Student: One leucine, in a loop of this acyl-CoA thioesterase from unclassified Mesonia, has minibinder side chains gathered around it. How does the binder sit there?

The target is: MRRSKHVALTPLQSECKIRVRFKDCDPLQIVWHGNYLVYFEDGREAFNKKYGLDYSAIYEQEGFSLPIVQSFCEHQYSLKYGDTATVKVFLCENQAAKIHFKYEIYNQHEQLCCVGETIQVFVYKRNVDKQNELSLVIPEFYRSWQKKYQLC

The 85-residue starting design is: QSYYDRDESMYKILKELLNEESIDELQKAYFRGDKEEYDIMIDNLLLSLRLFGIKVESEDELREPVKEFVERLDKEYEEKKKANQ

This is the structural model for those sequences.
């Protein structure tokens, strides 16, 4: 896996709590590794709600989707059925037309269970009949959002 | 894979993939010699091409095709401008 360049964090962060369900686990009642990416998504949704970065509204109003192009996940301690996990999400600083998140997942005993990262890019679709277009420039809606939170 | 298919395929891919604003800013960064901005755009392009099933192993593999892309578009623009005078 390609290691990301060391990047500073912005002040923007969020957390949410999730309960590990039986369906999340393998027969040993340990969370199946793929579900950590789902937990990242839950945390990212909480972040986006907190700071007003609703992907459905962005697509409907601005025509942009924000696909993930890279994910990283490192497992450090198992989550088990019945655990309450805290998913922390941190927005990283960057100057490029991408969104870089870091993640930390803790169990109810504050043990670090997982760390991760995702990178999203901006893809524009003016209407359903046109090919998706990549933006290498920060879109104006996102630049405005950055200014609102004093990130540029 | 044939030599000419590779070059023409990347030109077509970039022309269809990038929006006009991105093409404009990429050309500006290239022709002004703004290495920092240009490198940021190349890195972003590398990451994104995989979404579209395009295998490029490194930024270095992208630099020549992108250079040819921006120079070709510039040449085509200048030819159209002369034809309209």
């Amino acid at each position: 896996m390609r290691r990301s360049k060391h990047v500073a964090l912005t002040p923007l962060q969020s957390e949410c709590k999730i309960r590990v369900r039986f369906k999340d686990c393998d027969p040993l009642q340990i969370v199946w590794h793929g579900n950590y990416l789902v937990y990242f998504e839950d945390g990212r949704e909480a972040f986006n709600k907190k700071y007003g970065l609703d992907y459905s509204a962005i697509y409907e109003q601005e025509g942009f989707s924000l696909p993930i192009v890279q994910s990283f996940c490192e497992h450090q301690y198992s989550l088990k059925y019945g655990d309450t996990a805290t998913v922390k999400v941190f927005l990283c600083e960057n100057q490029a037309a991408k969104i870089h998140f870091k993640y930390e997942i803790y169990n109810q005993h504050e043990q670090l269970c997982c760390v991760g990262e995702t990178i999203q890019v901006f893809v524009y679709k003016r209407n359903v009949d046109k090919q998706n277009e990549l933006s290498l420039v920060i879109p104006e809606f996102y630049r405005s959002w950055q200014k609102k939170y004093q990130l540029c | 894979q044939s030599y000419y298919d590779r070059d023409e395929s990347m030109y077509k891919i970039l022309k269809e993939l990038l929006n006009e604003e991105s093409i404009d800013e990429l050309q500006k960064a290239y022709f002004r010699g703004d290495k920092e901005e240009y490198d940021i755009m190349i890195d972003n392009l590398l990451l994104s091409l995989r979404l579209f099933g395009i295998k490029v192993e490194s930024e270095d593999e992208l630099r020549e095709p992108v250079k040819e892309f921006v120079e070709r578009l510039d040449k085509e623009y200048e030819e159209k401008k002369k034809a309209n005078q």

Tutor: That leucine is target L136. The binder's first loop and second helix follow the target from E133 to V137, while its third helix reaches from L136 to A96, K98 and V69. Every structure and verdict on binding here is computed from a modeled interface, not measured. The starting design is our current lead.

Student: What does N19→Y do in the binder's first loop?

Tutor: It ranks lower. N19 rests against target E133 and shares a backbone hydrogen bond with L134. Tyrosine keeps both and adds target F64, Y124 and S135, so the contacts don't explain the decline.

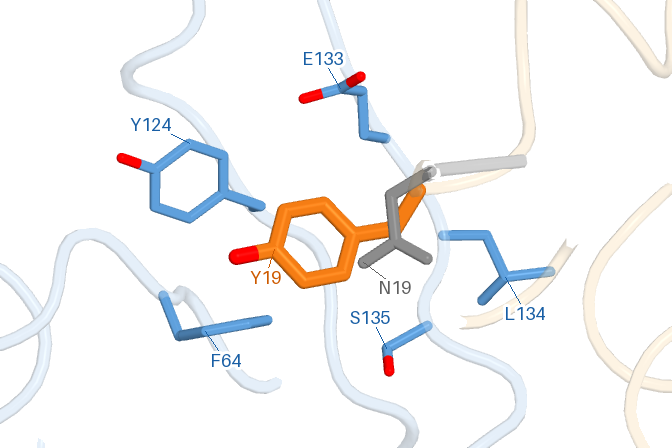
N19→Y is shown with the old side chain gray, the new one orange, and target F64, Y124 and E133 to S135 blue. Throughout, dashed lines are the polar contacts of just the one model drawn; the text follows the consensus of the predictions, so the two can differ.

Student: How about E16→S in the first helix with S48→M in the third?

Tutor: That variant is inferior by the score. Position 16 stays peripheral. Methionine extends beyond serine's partner, target L134, to V121, S135 and L136, while binder L18 loses L134 and binder M41 loses L136. Crowding is plausible, though neither replacement is isolated.

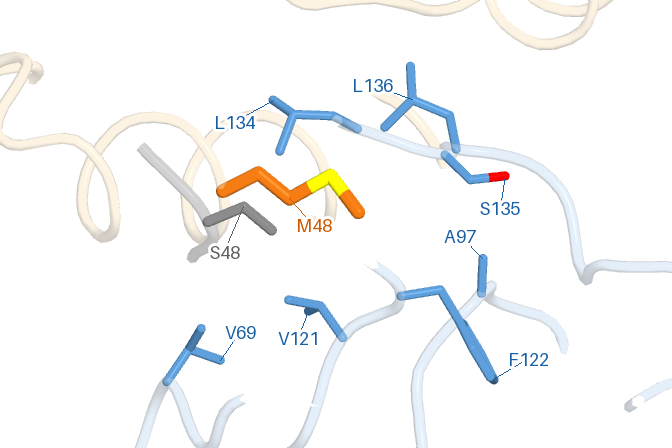
S48→M appears with target V121, L134, S135 and L136.

Student: And F52→Y, in the third helix?

Tutor: It ranks about level with the current lead, which stays. Phenylalanine only grazes target N132, and tyrosine only grazes V123 and E133, so the hydroxyl seems to add little.

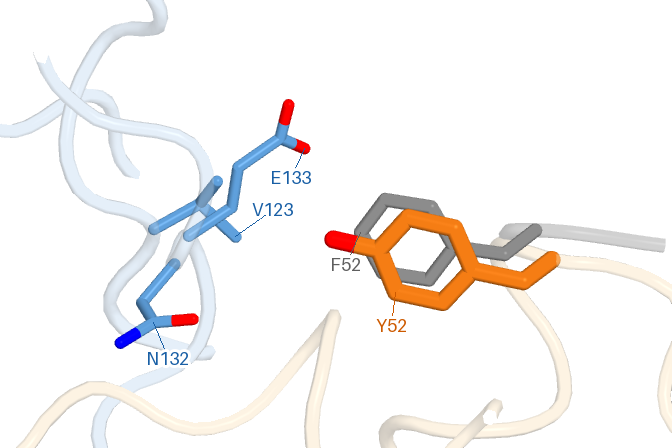
F52→Y is drawn beside target V123, N132 and E133.

Student: What about M41→L with D43→Q, on the same helix?

Tutor: This is expected to be a weaker binder. Leucine preserves methionine's contact with target L136, and binder L47 gains target Q70, but neutral glutamine gives up aspartate's salt bridge to target K98. The lost charge pair is the likelier cause, although the replacements come together.

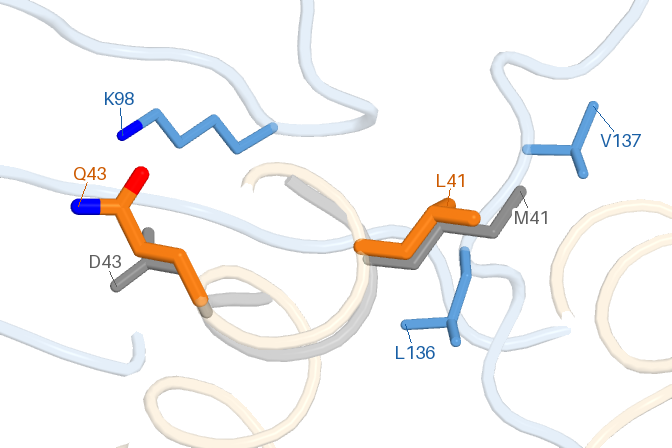
M41→L and D43→Q appear with target K98, L136 and V137.

Student: Suppose E16→D accompanies L47→K in the third helix?

Tutor: The variant is far less likely to bind, by the model. Beforehand, E16 brushes target E133, and L47 lightly meets the strand residues V69, Q70 and I119. Afterward there is no reliable placement to inspect. A charge beside that largely nonpolar patch may be costly, but E16→D could contribute.

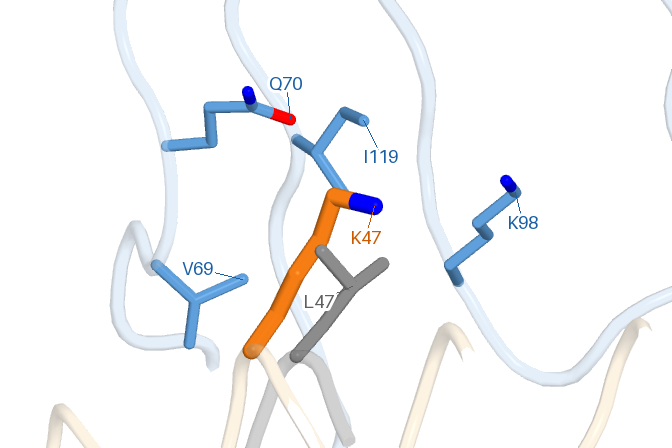
L47→K is shown near target V69, Q70, K98 and I119.

Student: What happens with L18→A in the first loop?

Tutor: It ranks far lower. Leucine lies against both target L134 and L136, and with alanine the binder's position becomes uncertain. A lone methyl group probably cannot bridge those two leucines.

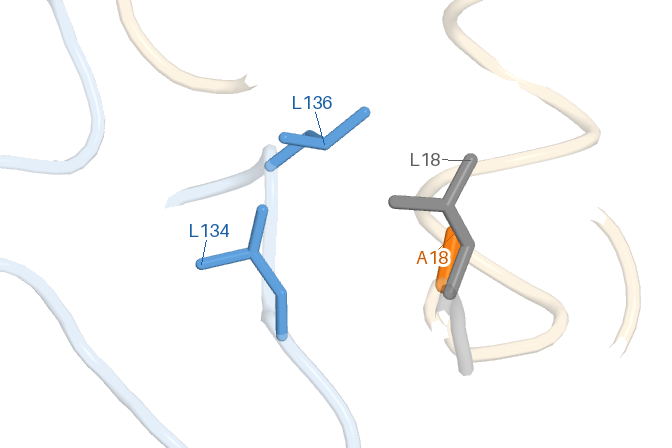
L18→A is drawn with target L134 and L136.

Student: And N44→V in the third helix, with K81→R in the fourth?

Tutor: Far superior by the score, this becomes the current lead, carrying both replacements. Asparagine hydrogen-bonds to the backbone of target A97 and touches L136. Valine trades that bond for nonpolar packing against A96, A97 and L136, and binder I40 gains target Q95. Position 81 has no steady contact either way, so valine is the probable cause, though it isn't tested alone.

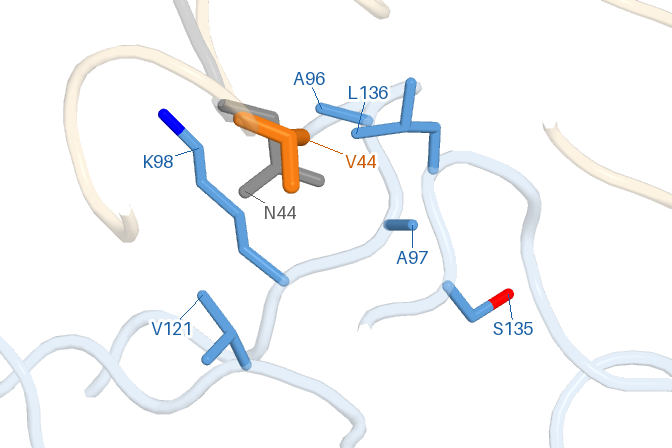
N44→V appears among target A96, A97 and L136.

Student: What does V44→F do at that same spot?

Tutor: A much weaker binder is expected. Valine fits against target A96, A97 and L136, whereas phenylalanine leaves no trustworthy model of the complex. The space presumably suits a compact side chain and cannot hold a ring.

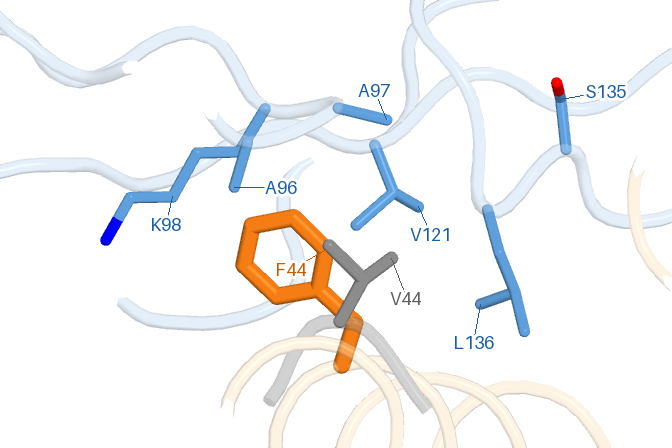
V44→F is shown with target A96, A97, V121 and L136.

Student: How does L17→K fare, in the first helix?

Tutor: About the same by the score, so leucine stays. Lysine loses the packing against target L134 and gains a hydrogen bond to Q131. The backbone hydrogen bond to L134 survives, and may matter more than the side chain.

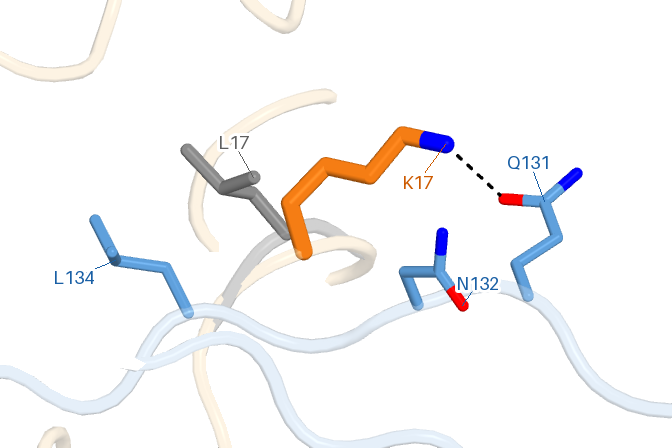
L17→K is drawn beside target Q131, N132 and L134.

Student: And N19→D?

Tutor: The ranking hardly moves, and it isn't kept. Aspartate still touches target E133, but brings like charges together and lacks the backbone bond to L134. The contacts don't explain why that is tolerated.

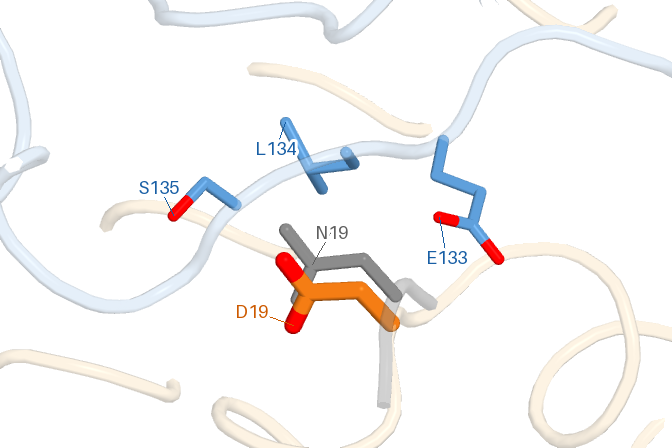
N19→D appears with target E133, L134 and S135.

Student: What about L45→Q in the third helix?

Tutor: By the model, binding is far less likely. Both side chains touch target L136, but glutamine sets a polar amide against a hydrocarbon. It probably pays for shedding water without gaining a hydrogen bond to the target.

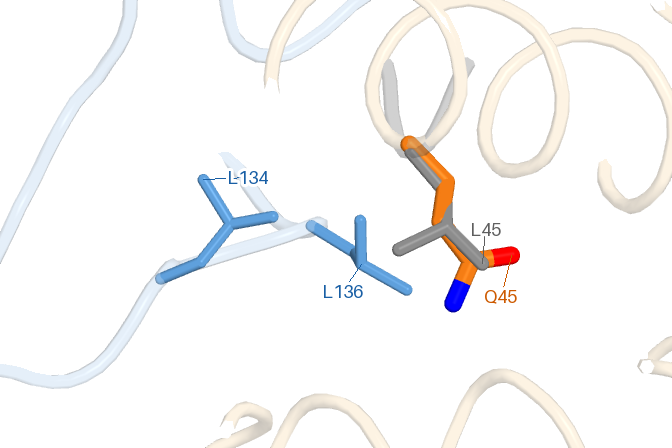
L45→Q is shown beside target L134 and L136.

Student: And E36→D with L45→V, both on that helix?

Tutor: This pair ranks far lower. In the current lead, E36 skims target Q95 and L45 meets L136; the variant cannot be placed with confidence. Valine is nonpolar but may be too short, and it favors helices less. A role for E36→D remains possible.

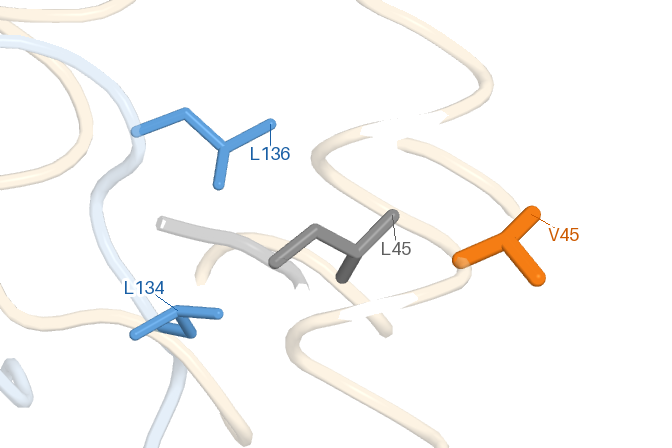
L45→V, with the variant laid onto the earlier design's pose, appears near target L134 and L136.

Student: What comes of L26→M in the second helix with L45→M?

Tutor: It roughly ties with the current lead, which stays. M45 keeps leucine's contact with target L136, position 26 goes from brushing L136 to resting on it, and binder F52 gains target L134. Methionine seems long and nonpolar enough to stand in at 45.

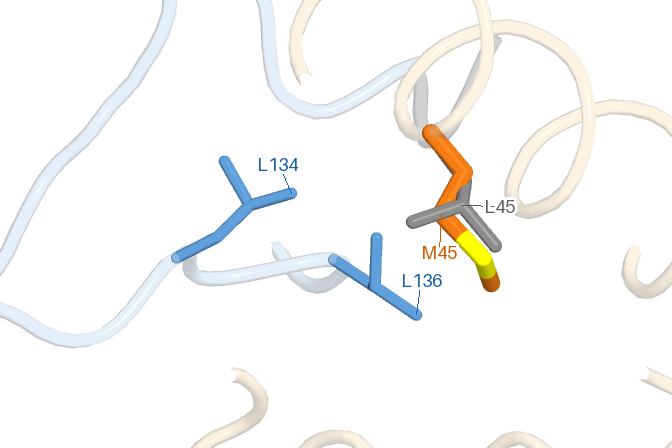
L45→M is drawn with target L134 and L136.

Student: How about S22→A, in the second helix?

Tutor: It is far inferior by the score. Alanine still touches target L136 but has no hydroxyl to hydrogen-bond with its backbone. Binder N19 also loses target E133, and binder L47 shifts from target I119 to V69. Serine's bond likely holds this helix in register with the target loop.

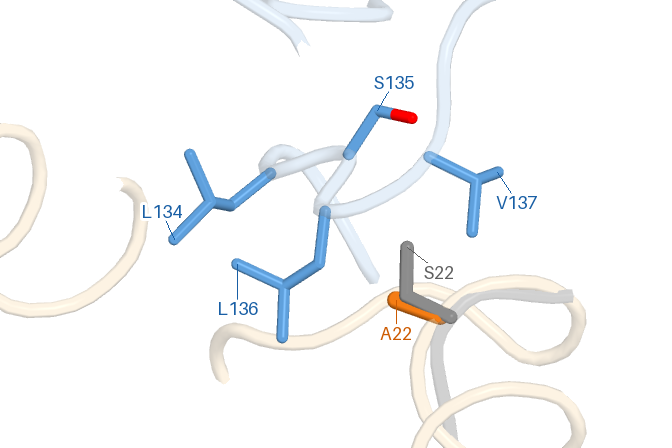
S22→A appears alongside target L134 to V137.

Student: And L17→M?

Tutor: Predicted binding is essentially unchanged, so it isn't adopted. Like leucine, methionine touches target L134 and keeps the backbone bond. Binder F52 gains target N132 and L134, and binder L47 swaps target I119 for V69, without evident benefit.

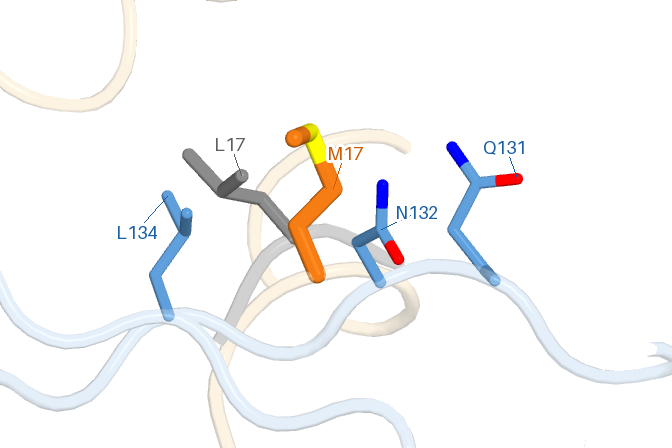
L17→M is shown near target Q131, N132 and L134.

Student: What does N19→T do?

Tutor: It ranks higher and joins the current lead. Threonine retains the contact with target E133 and the backbone bond to L134, and adds S135, while binder F52 gains target L134. Its small branched side chain may steady the loop in a way asparagine, aspartate and tyrosine don't.

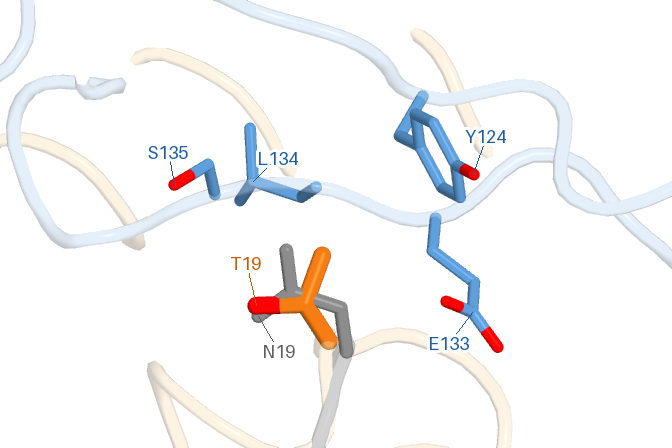
N19→T is drawn with target Y124, E133, L134 and S135.

Student: And L17→I together with S48→G?

Tutor: This variant is expected to be a stronger binder, and both replacements carry forward. Isoleucine keeps the backbone bond to target L134 but loses leucine's packing there, and glycine only skims L134 where serine rested on it. Binder F52 gains target E133, and binder L47 moves from target I119 to V69. Extra room at 48 might let the helix settle, consistent with the methionine variant, but neither replacement can be credited alone.

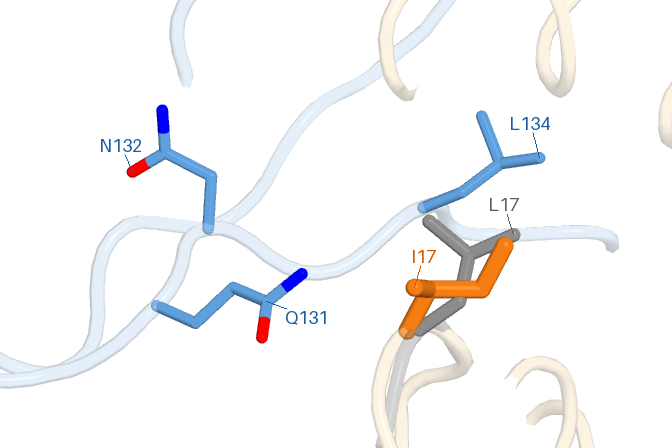
L17→I appears beside target Q131, N132 and L134.

Student: Which design is best overall?

Tutor: That one, carrying L17→I, N19→T, N44→V, S48→G and K81→R. It ranks far higher than the start, and its predicted interface is confident.

Its sequence is: QSYYDRDESMYKILKEILTEESIDELQKAYFRGDKEEYDIMIDVLLLGLRLFGIKVESEDELREPVKEFVERLDKEYEEKRKANQ

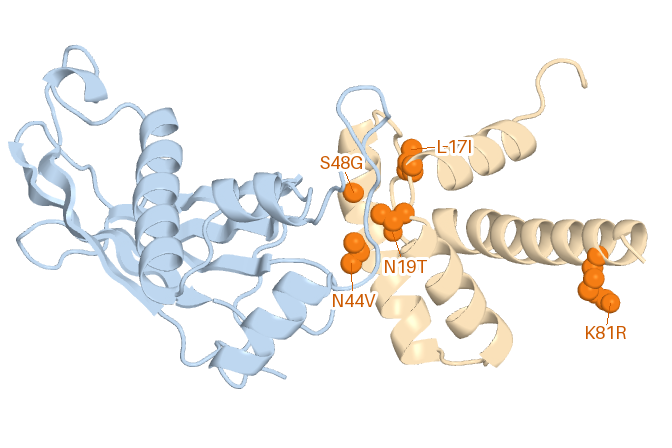
The whole final complex shows the target in pale blue, the binder in pale orange, and side chains that differ from the start as orange spheres.

Student: So what does this target want from a binder?

Tutor: The predictions favor a fitted nonpolar surface around target L134 and L136: leucine at binder position 18, compact valine at 44, and leucine or methionine at 45, supported by L26, M41 and F52. Binder L47 and L51 extend that surface over target V69.

They also favor a few polar anchors: binder S22 bonding to the backbone of target L136, binder D43 probably pairing with target K98, and the backbones of 17 and 19 bonding to target L134. Position 17 accepts varied side chains, while threonine does best of those tried at 19. Keeping 48 small looks helpful, though that rests on paired replacements.

They disfavor trimming 18 or 22 to alanine, placing an aromatic ring at 19 or 44, and making 45 polar. With less certainty, they also argue against shortening 45, removing the charge at 43 or adding one at 47.